# Antibody Fv substitutions against D-aminoacyl-tRNA deacylase

Target, D-aminoacyl-tRNA deacylase: MIALIQRALSASVVVEGNIVGEIGPGLLVLLGVEQGDTEQKAQRLCERVLGYRIFSDENDKMNLNVQQAGGSVLVVSQFTLVADTQKGMRPSFSRGAIPQEADRLYQYFVAQCRERGVKTETGLFAADMKVSLVNDGPVTFWLQV

Starting Fv, numbered sequentially along each chain: VH: QVQLQESGPGLVKPSETLSLTCTVSGFPVSEGDWHWVRQAPGKGLEWLGVIDYEEVTHYNTPFTSRLTISVDTSKNQFSLKLSSVTAADTAVYYCAREDDYDLPHWGQGTLVTVSS VL: EIVLTQSPDFQSVTPKEKVTITCRASQSVIKFLHWYQQKPDQSPKLLIKHAKTLESGIPSRFSGSGSGTDFTLTINSLEAEDAATYYCQQGYAYPWTFGQGTKLEIK

All structures and effects on binding described here were computed, and none was measured in an experiment.

## Candidate 1: light-chain A93G

Light-chain Ala93 in CDR-L3 rested against target Gln100. With glycine there, the Fv was predicted to bind more weakly than the starting design, which remained the current lead. No reliable bound structure emerged. Losing the methyl group and loosening the loop backbone were both plausible costs.

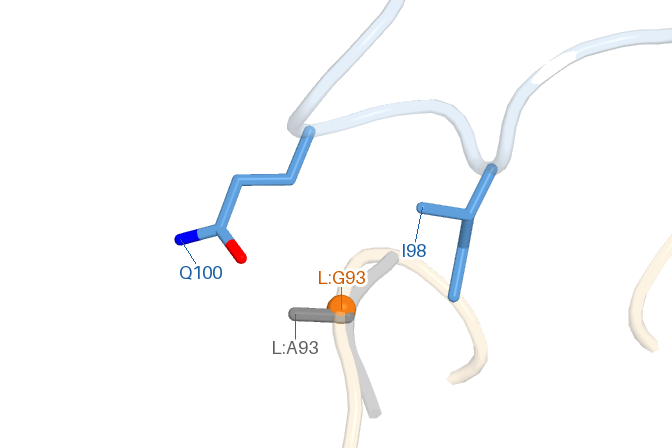
Light-chain A93G near target Ile98 and Gln100, with the old side chain in gray, the new residue in orange and target residues in blue. Each close-up shows one of several predicted models, with close polar atoms joined by dashes; the text follows the consensus of the predictions, so the two can differ.

## Candidate 2: light-chain A93F

The same alanine beside target Gln100 was replaced with phenylalanine. Predicted affinity decreased, and the complex again could not be modelled with confidence. Alanine stayed; with both a smaller and a much larger residue faring worse, the position appeared to suit a compact side chain.

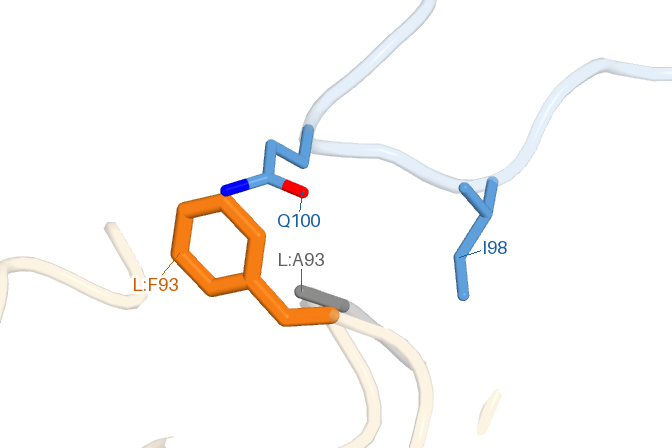
Light-chain A93F, overlaid on the earlier design's pose, with target Ile98 and Gln100.

## Candidate 3: heavy-chain E31L

Heavy-chain Glu31 in CDR-H1 formed a salt bridge with target Lys87. Substituting leucine was expected to hurt binding, so glutamate was retained. The candidate's placement was uncertain, but leucine cannot form that charge pair and may have been poorly suited to the polar surroundings.

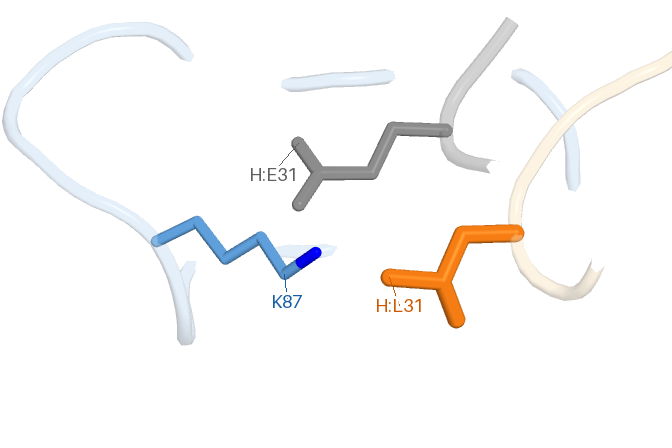
Heavy-chain E31L with target Lys87.

## Candidate 4: light-chain F32L

Light-chain Phe32 in CDR-L1 lay against target Pro99, Phe125 and Ala126. The leucine candidate was predicted to bind more weakly and was dropped. Its contacts could not be assigned reliably. Leucine is also hydrophobic, so the broad, flat ring was probably what suited this patch.

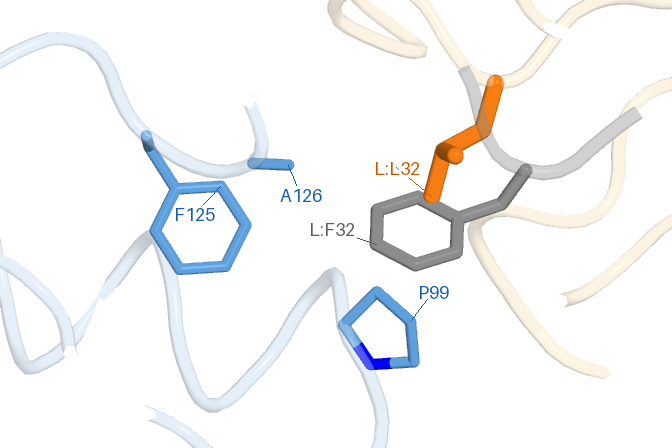
Light-chain F32L with target Pro99, Phe125 and Ala126.

## Candidate 5: light-chain I30F+Y92D

Light-chain Ile30 in CDR-L1 contacted target Phe125. Light-chain Tyr92 in CDR-L3 covered target Pro99 and Gln100 and shared a backbone-to-backbone hydrogen bond with the latter. Changing them to phenylalanine and aspartate, respectively, lowered predicted affinity, and neither substitution was kept. The resulting geometry was unreliable. A charge in place of the ring over proline could have been costly, as could extra bulk at position 30, but the effects were not separated.

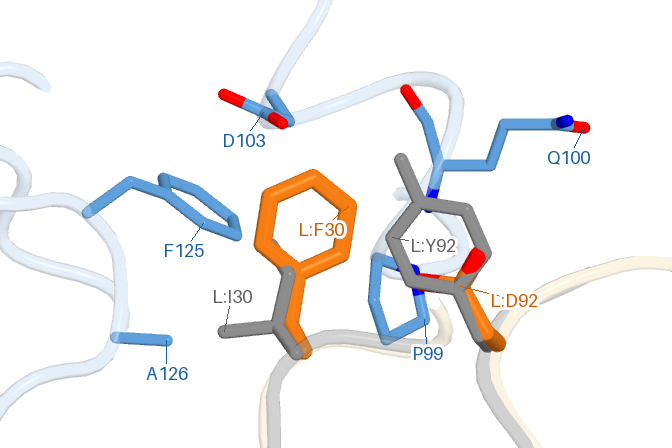
Light-chain I30F+Y92D, overlaid on the earlier design's pose, with target Pro99, Gln100, Asp103, Phe125 and Ala126.

## Candidate 6: light-chain Q27Y

Light-chain Gln27 in CDR-L1 only grazed target Gln100. Tyrosine here was expected to hurt binding, leaving the starting design as the current lead. No trustworthy bound arrangement was obtained, and the marginal original contact did not explain the decline.

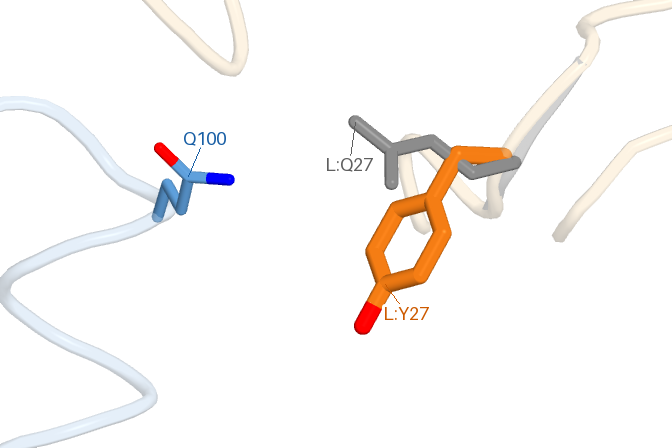
Light-chain Q27Y, overlaid on the earlier design's pose, with target Gln100.

## Candidate 7: heavy-chain D33N

Heavy-chain Asp33 in CDR-H1 made glancing contact with target Ser94. With asparagine, its neutral counterpart, the Fv was predicted to bind more tightly and became the current lead.

Asn33 itself only brushed target Gln35 and Ser94, but contacts shifted around it. Heavy-chain Glu31 lost its salt bridge to target Lys87 and gained a backbone hydrogen bond to target Ser94, while heavy-chain Asp52 settled against target Gln35. Removing the charge may have let these loops sit more comfortably against an uncharged, polar surface.

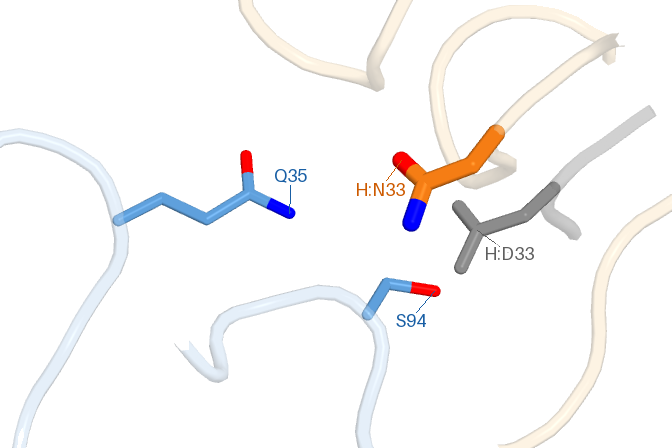
Heavy-chain D33N with target Gln35 and Ser94.

## Candidate 8: heavy-chain D52N

Heavy-chain Asp52 in CDR-H2, now resting on target Gln35, was changed to asparagine. Predicted affinity increased, and the substitution joined D33N in the current lead. Asn52 preserved the packing and added a hydrogen bond to Gln35. An amide can both donate and accept hydrogen bonds and is easier to withdraw from water than a carboxylate, which probably made it the better partner for glutamine.

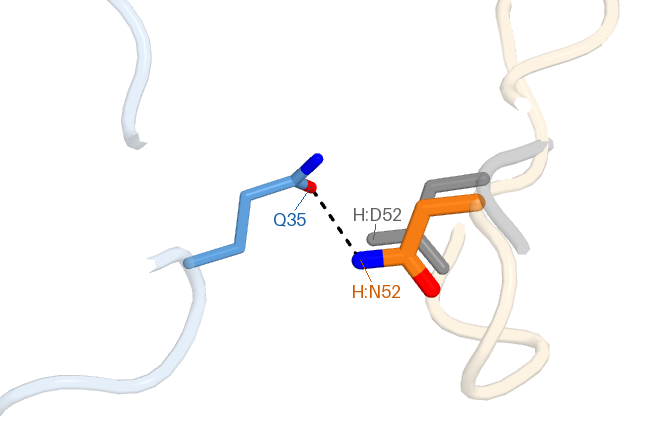
Heavy-chain D52N with target Gln35.

## Candidate 9: heavy-chain E54N+Y101F

Heavy-chain Glu54 in CDR-H2 scarcely reached target Gln35. Heavy-chain Tyr101 in CDR-H3 nestled against target Phe79, Ala97, Ile98 and Pro99 and hydrogen-bonded to the Ala97 backbone. Asparagine at 54 and phenylalanine at 101 were together expected to help binding, and both were carried forward.

Asn54 remained at the fringe of Gln35, while Phe101 kept the ring's packing without the hydrogen bond. No new contact explained the gain. Shedding a charge or a partly buried hydroxyl might have lowered the cost of displacing water, but neither substitution could be credited alone.

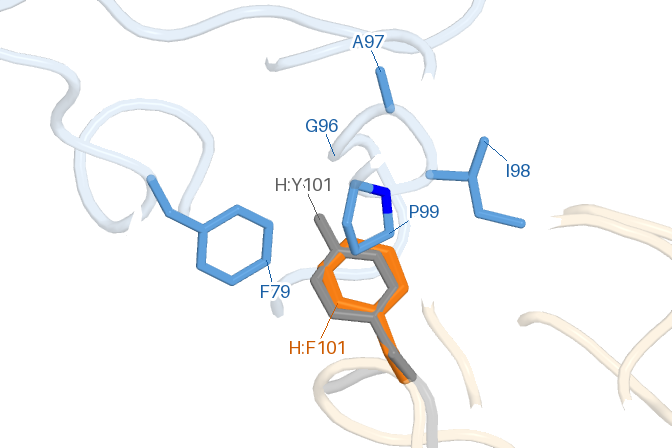
Heavy-chain Y101F with target Phe79, Gly96, Ala97, Ile98 and Pro99.

## Candidate 10: light-chain Y94W

Light-chain Tyr94 in CDR-L3 leaned on target Ile98. Tryptophan left predicted affinity essentially unchanged, so the current lead kept tyrosine. The larger ring met the same isoleucine, suggesting that its extra area found little more to cover.

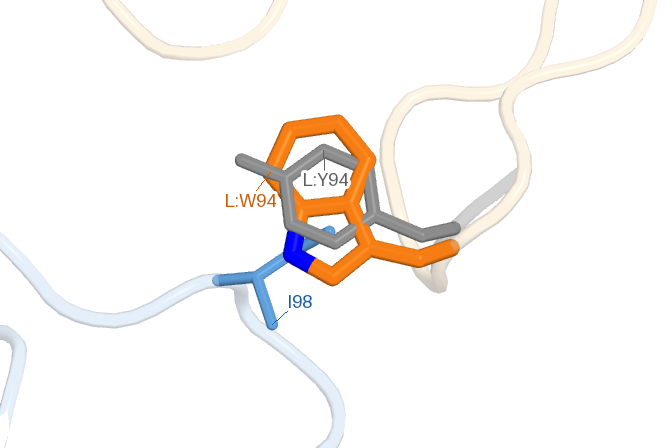
Light-chain Y94W with target Ile98.

## Candidate 11: heavy-chain F101Y + light-chain Y94F

Heavy-chain Phe101, seated against target Phe79, Ala97, Ile98 and Pro99, reverted to tyrosine, while light-chain Tyr94, on target Ile98, became phenylalanine. This candidate was predicted to bind more weakly and was set aside.

Both rings kept their packing partners, and Tyr101 recovered its hydrogen bond to the target Ala97 backbone. An added hydrogen bond therefore did not guarantee a better prediction. The contacts did not reveal whether the cost lay in the hydroxyl gained, the hydroxyl lost or both.

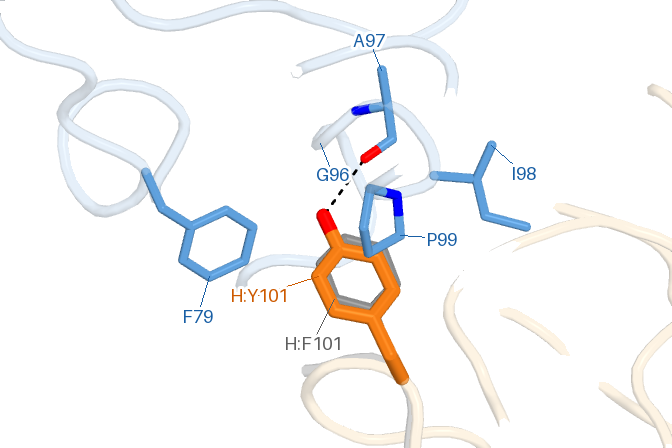
Heavy-chain F101Y with target Phe79, Gly96, Ala97, Ile98 and Pro99.

## Candidate 12: heavy-chain G32Q + light-chain Y94V

Glutamine replaced heavy-chain Gly32 in CDR-H1, which lightly touched target Ser94, and valine replaced light-chain Tyr94 on target Ile98. Predicted affinity decreased sharply, and the current lead stood.

Gln32 formed a hydrogen bond to target Ser92 and Val94 still reached Ile98, so the contacts did not account for so large a loss. The heavy-chain loop may have needed glycine's small size or backbone freedom, or valine may have covered Ile98 less well than a ring.

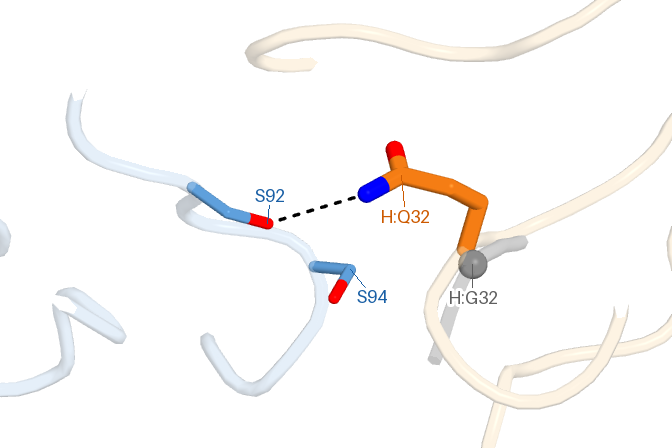
Heavy-chain G32Q with target Ser92 and Ser94.

## Candidate 13: heavy-chain D100E+F101Y

In CDR-H3, heavy-chain Asp100 skimmed target Phe79 and Phe93, and its neighbor Phe101 contacted target Phe79, Ala97, Ile98 and Pro99. With glutamate and tyrosine in their places, the Fv was predicted to bind about as tightly as the current lead, which was retained.

The longer Glu100 packed against both target phenylalanines. Tyr101 hydrogen-bonded to the Ala97 backbone but no longer rested on Ile98. Gains and losses may have cancelled, although the pair could not establish that.

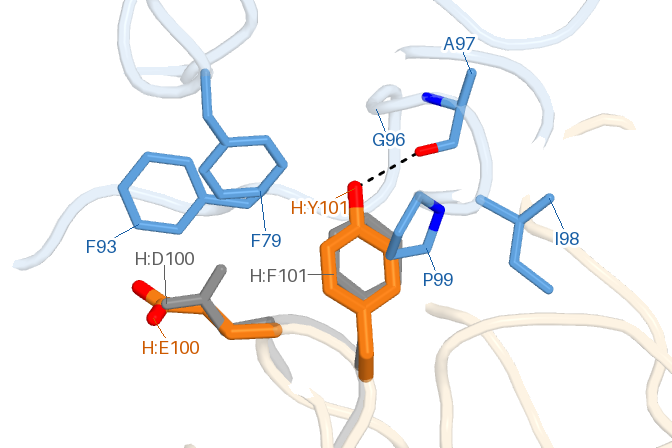
Heavy-chain D100E+F101Y with target Phe79, Phe93 and Gly96 through Pro99.

## Candidate 14: heavy-chain N33D

In the current lead, heavy-chain Asn33 had come to lie against target Ser94 and hydrogen-bond to its backbone. Restoring aspartate was expected to hurt binding, so asparagine stayed.

Asp33 still contacted Ser94 but hydrogen-bonded to target Gln35 instead, and heavy-chain Phe101 lost its packing against target Phe79. The result agreed with candidate 7 and suggested that a neutral amide suited this stretch of target backbone, with effects extending to CDR-H3.

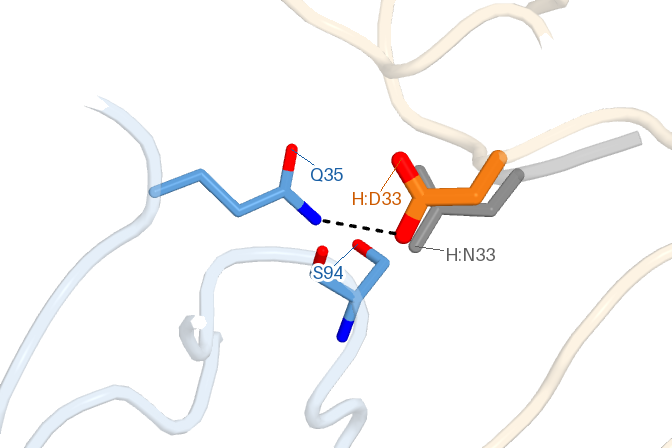
Heavy-chain N33D with target Gln35 and Ser94.

## Candidate 15: heavy-chain N33R + light-chain Y94F

Heavy-chain Asn33, hydrogen-bonded to the backbone of target Ser94, became arginine, and light-chain Tyr94, against target Ile98, became phenylalanine. The combination was predicted to bind far more weakly and was not kept.

Arg33 packed against target Ser94 and hydrogen-bonded to the backbones of target Phe93 and Ser94, while Phe94 stayed on Ile98. However, heavy-chain Tyr53 in CDR-H2 lost its packing against target Gln35. Arginine's bulk and charge may have disturbed a site suited to a small neutral residue. Y94F could also have contributed, since it appeared in candidate 11 too and was never examined alone.

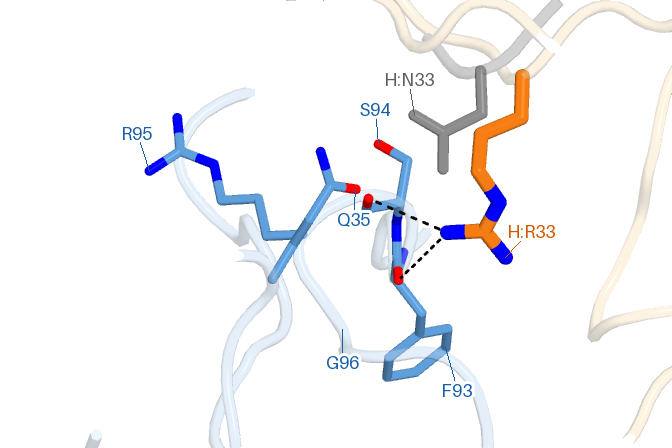
Heavy-chain N33R with target Gln35, Phe93, Ser94, Arg95 and Gly96.

## Candidate 16: heavy-chain E31R + light-chain I30V

Heavy-chain Glu31 made a backbone hydrogen bond to target Ser94, and light-chain Ile30 sat against target Phe125. Substituting arginine and valine, respectively, made no appreciable difference to predicted affinity, and the current lead was unchanged.

Arg31 kept the backbone bond and formed a salt bridge with target Asp84, but also approached the positive charge of target Lys87. The shorter Val30 only grazed target Phe125 and Ala126. Repulsion and thinner packing may have offset the new attraction.

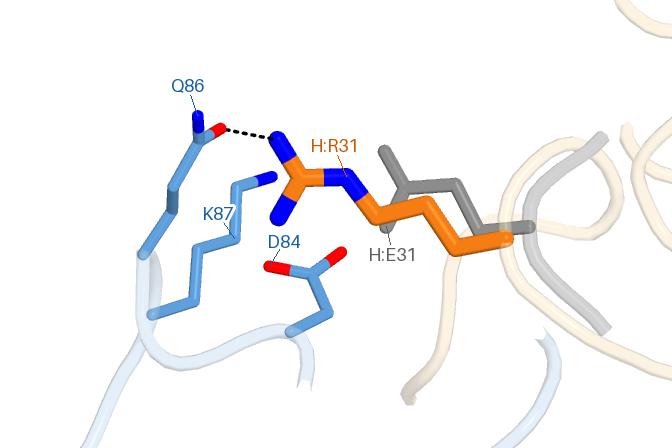
Heavy-chain E31R with target Asp84, Gln86 and Lys87.

## Final design: heavy-chain D33N+D52N+E54N+Y101F

Candidate 9 was the best design overall. It was predicted to bind far more tightly than the starting Fv, and its interface was modelled with confidence. The light chain was unchanged.

Final sequence: VH: QVQLQESGPGLVKPSETLSLTCTVSGFPVSEGNWHWVRQAPGKGLEWLGVINYNEVTHYNTPFTSRLTISVDTSKNQFSLKLSSVTAADTAVYYCAREDDFDLPHWGQGTLVTVSS VL: EIVLTQSPDFQSVTPKEKVTITCRASQSVIKFLHWYQQKPDQSPKLLIKHAKTLESGIPSRFSGSGSGTDFTLTINSLEAEDAATYYCQQGYAYPWTFGQGTKLEIK

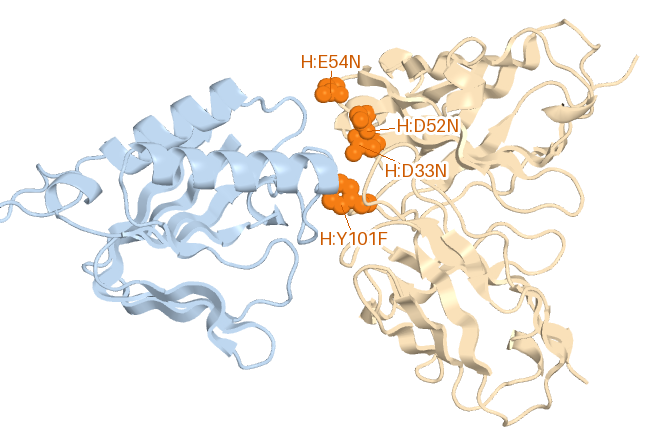
The whole final complex, with the target in pale blue, the Fv in pale orange and the side chains of heavy-chain D33N+D52N+E54N+Y101F as orange spheres.

## What the predictions favored against this target

Around target Gln35 and Ser94, the predictions favored compact, neutral hydrogen-bonding side chains. Asparagine outperformed aspartate at heavy-chain positions 33 and 52, each in a single substitution. Heavy-chain Tyr53 lay across target Gln35, Ser94 and Arg95, and heavy-chain Glu31 supplied a backbone hydrogen bond.

The hydrophobic surface at target Phe79 and Ala97 through Pro99 appeared to suit aromatic rings. Heavy-chain Phe101 spanned it, although its advantage over tyrosine was never isolated. Light-chain Tyr94 and Trp96 covered target Ile98, with tryptophan also tolerated at 94. At target Phe125 and Ala126, light-chain Phe32 was preferred to leucine, supported by light-chain Ile30 on Phe125 and by light-chain Lys31 hydrogen-bonding to the Ala126 backbone. Light-chain Tyr92 and the small Ala93 held target Gln100.

The predictions argued against aspartate at heavy-chain 33 or 52 and, in the starting design, against leucine at heavy-chain 31 or light-chain 32, tyrosine at light-chain 27, and glycine or phenylalanine at light-chain 93. The largest losses came when bigger residues at heavy-chain 32 or 33 accompanied substitutions at light-chain 94, even though new hydrogen bonds formed. Overall, the predictions favored small amides at the polar patch and preserved aromatic packing beside it.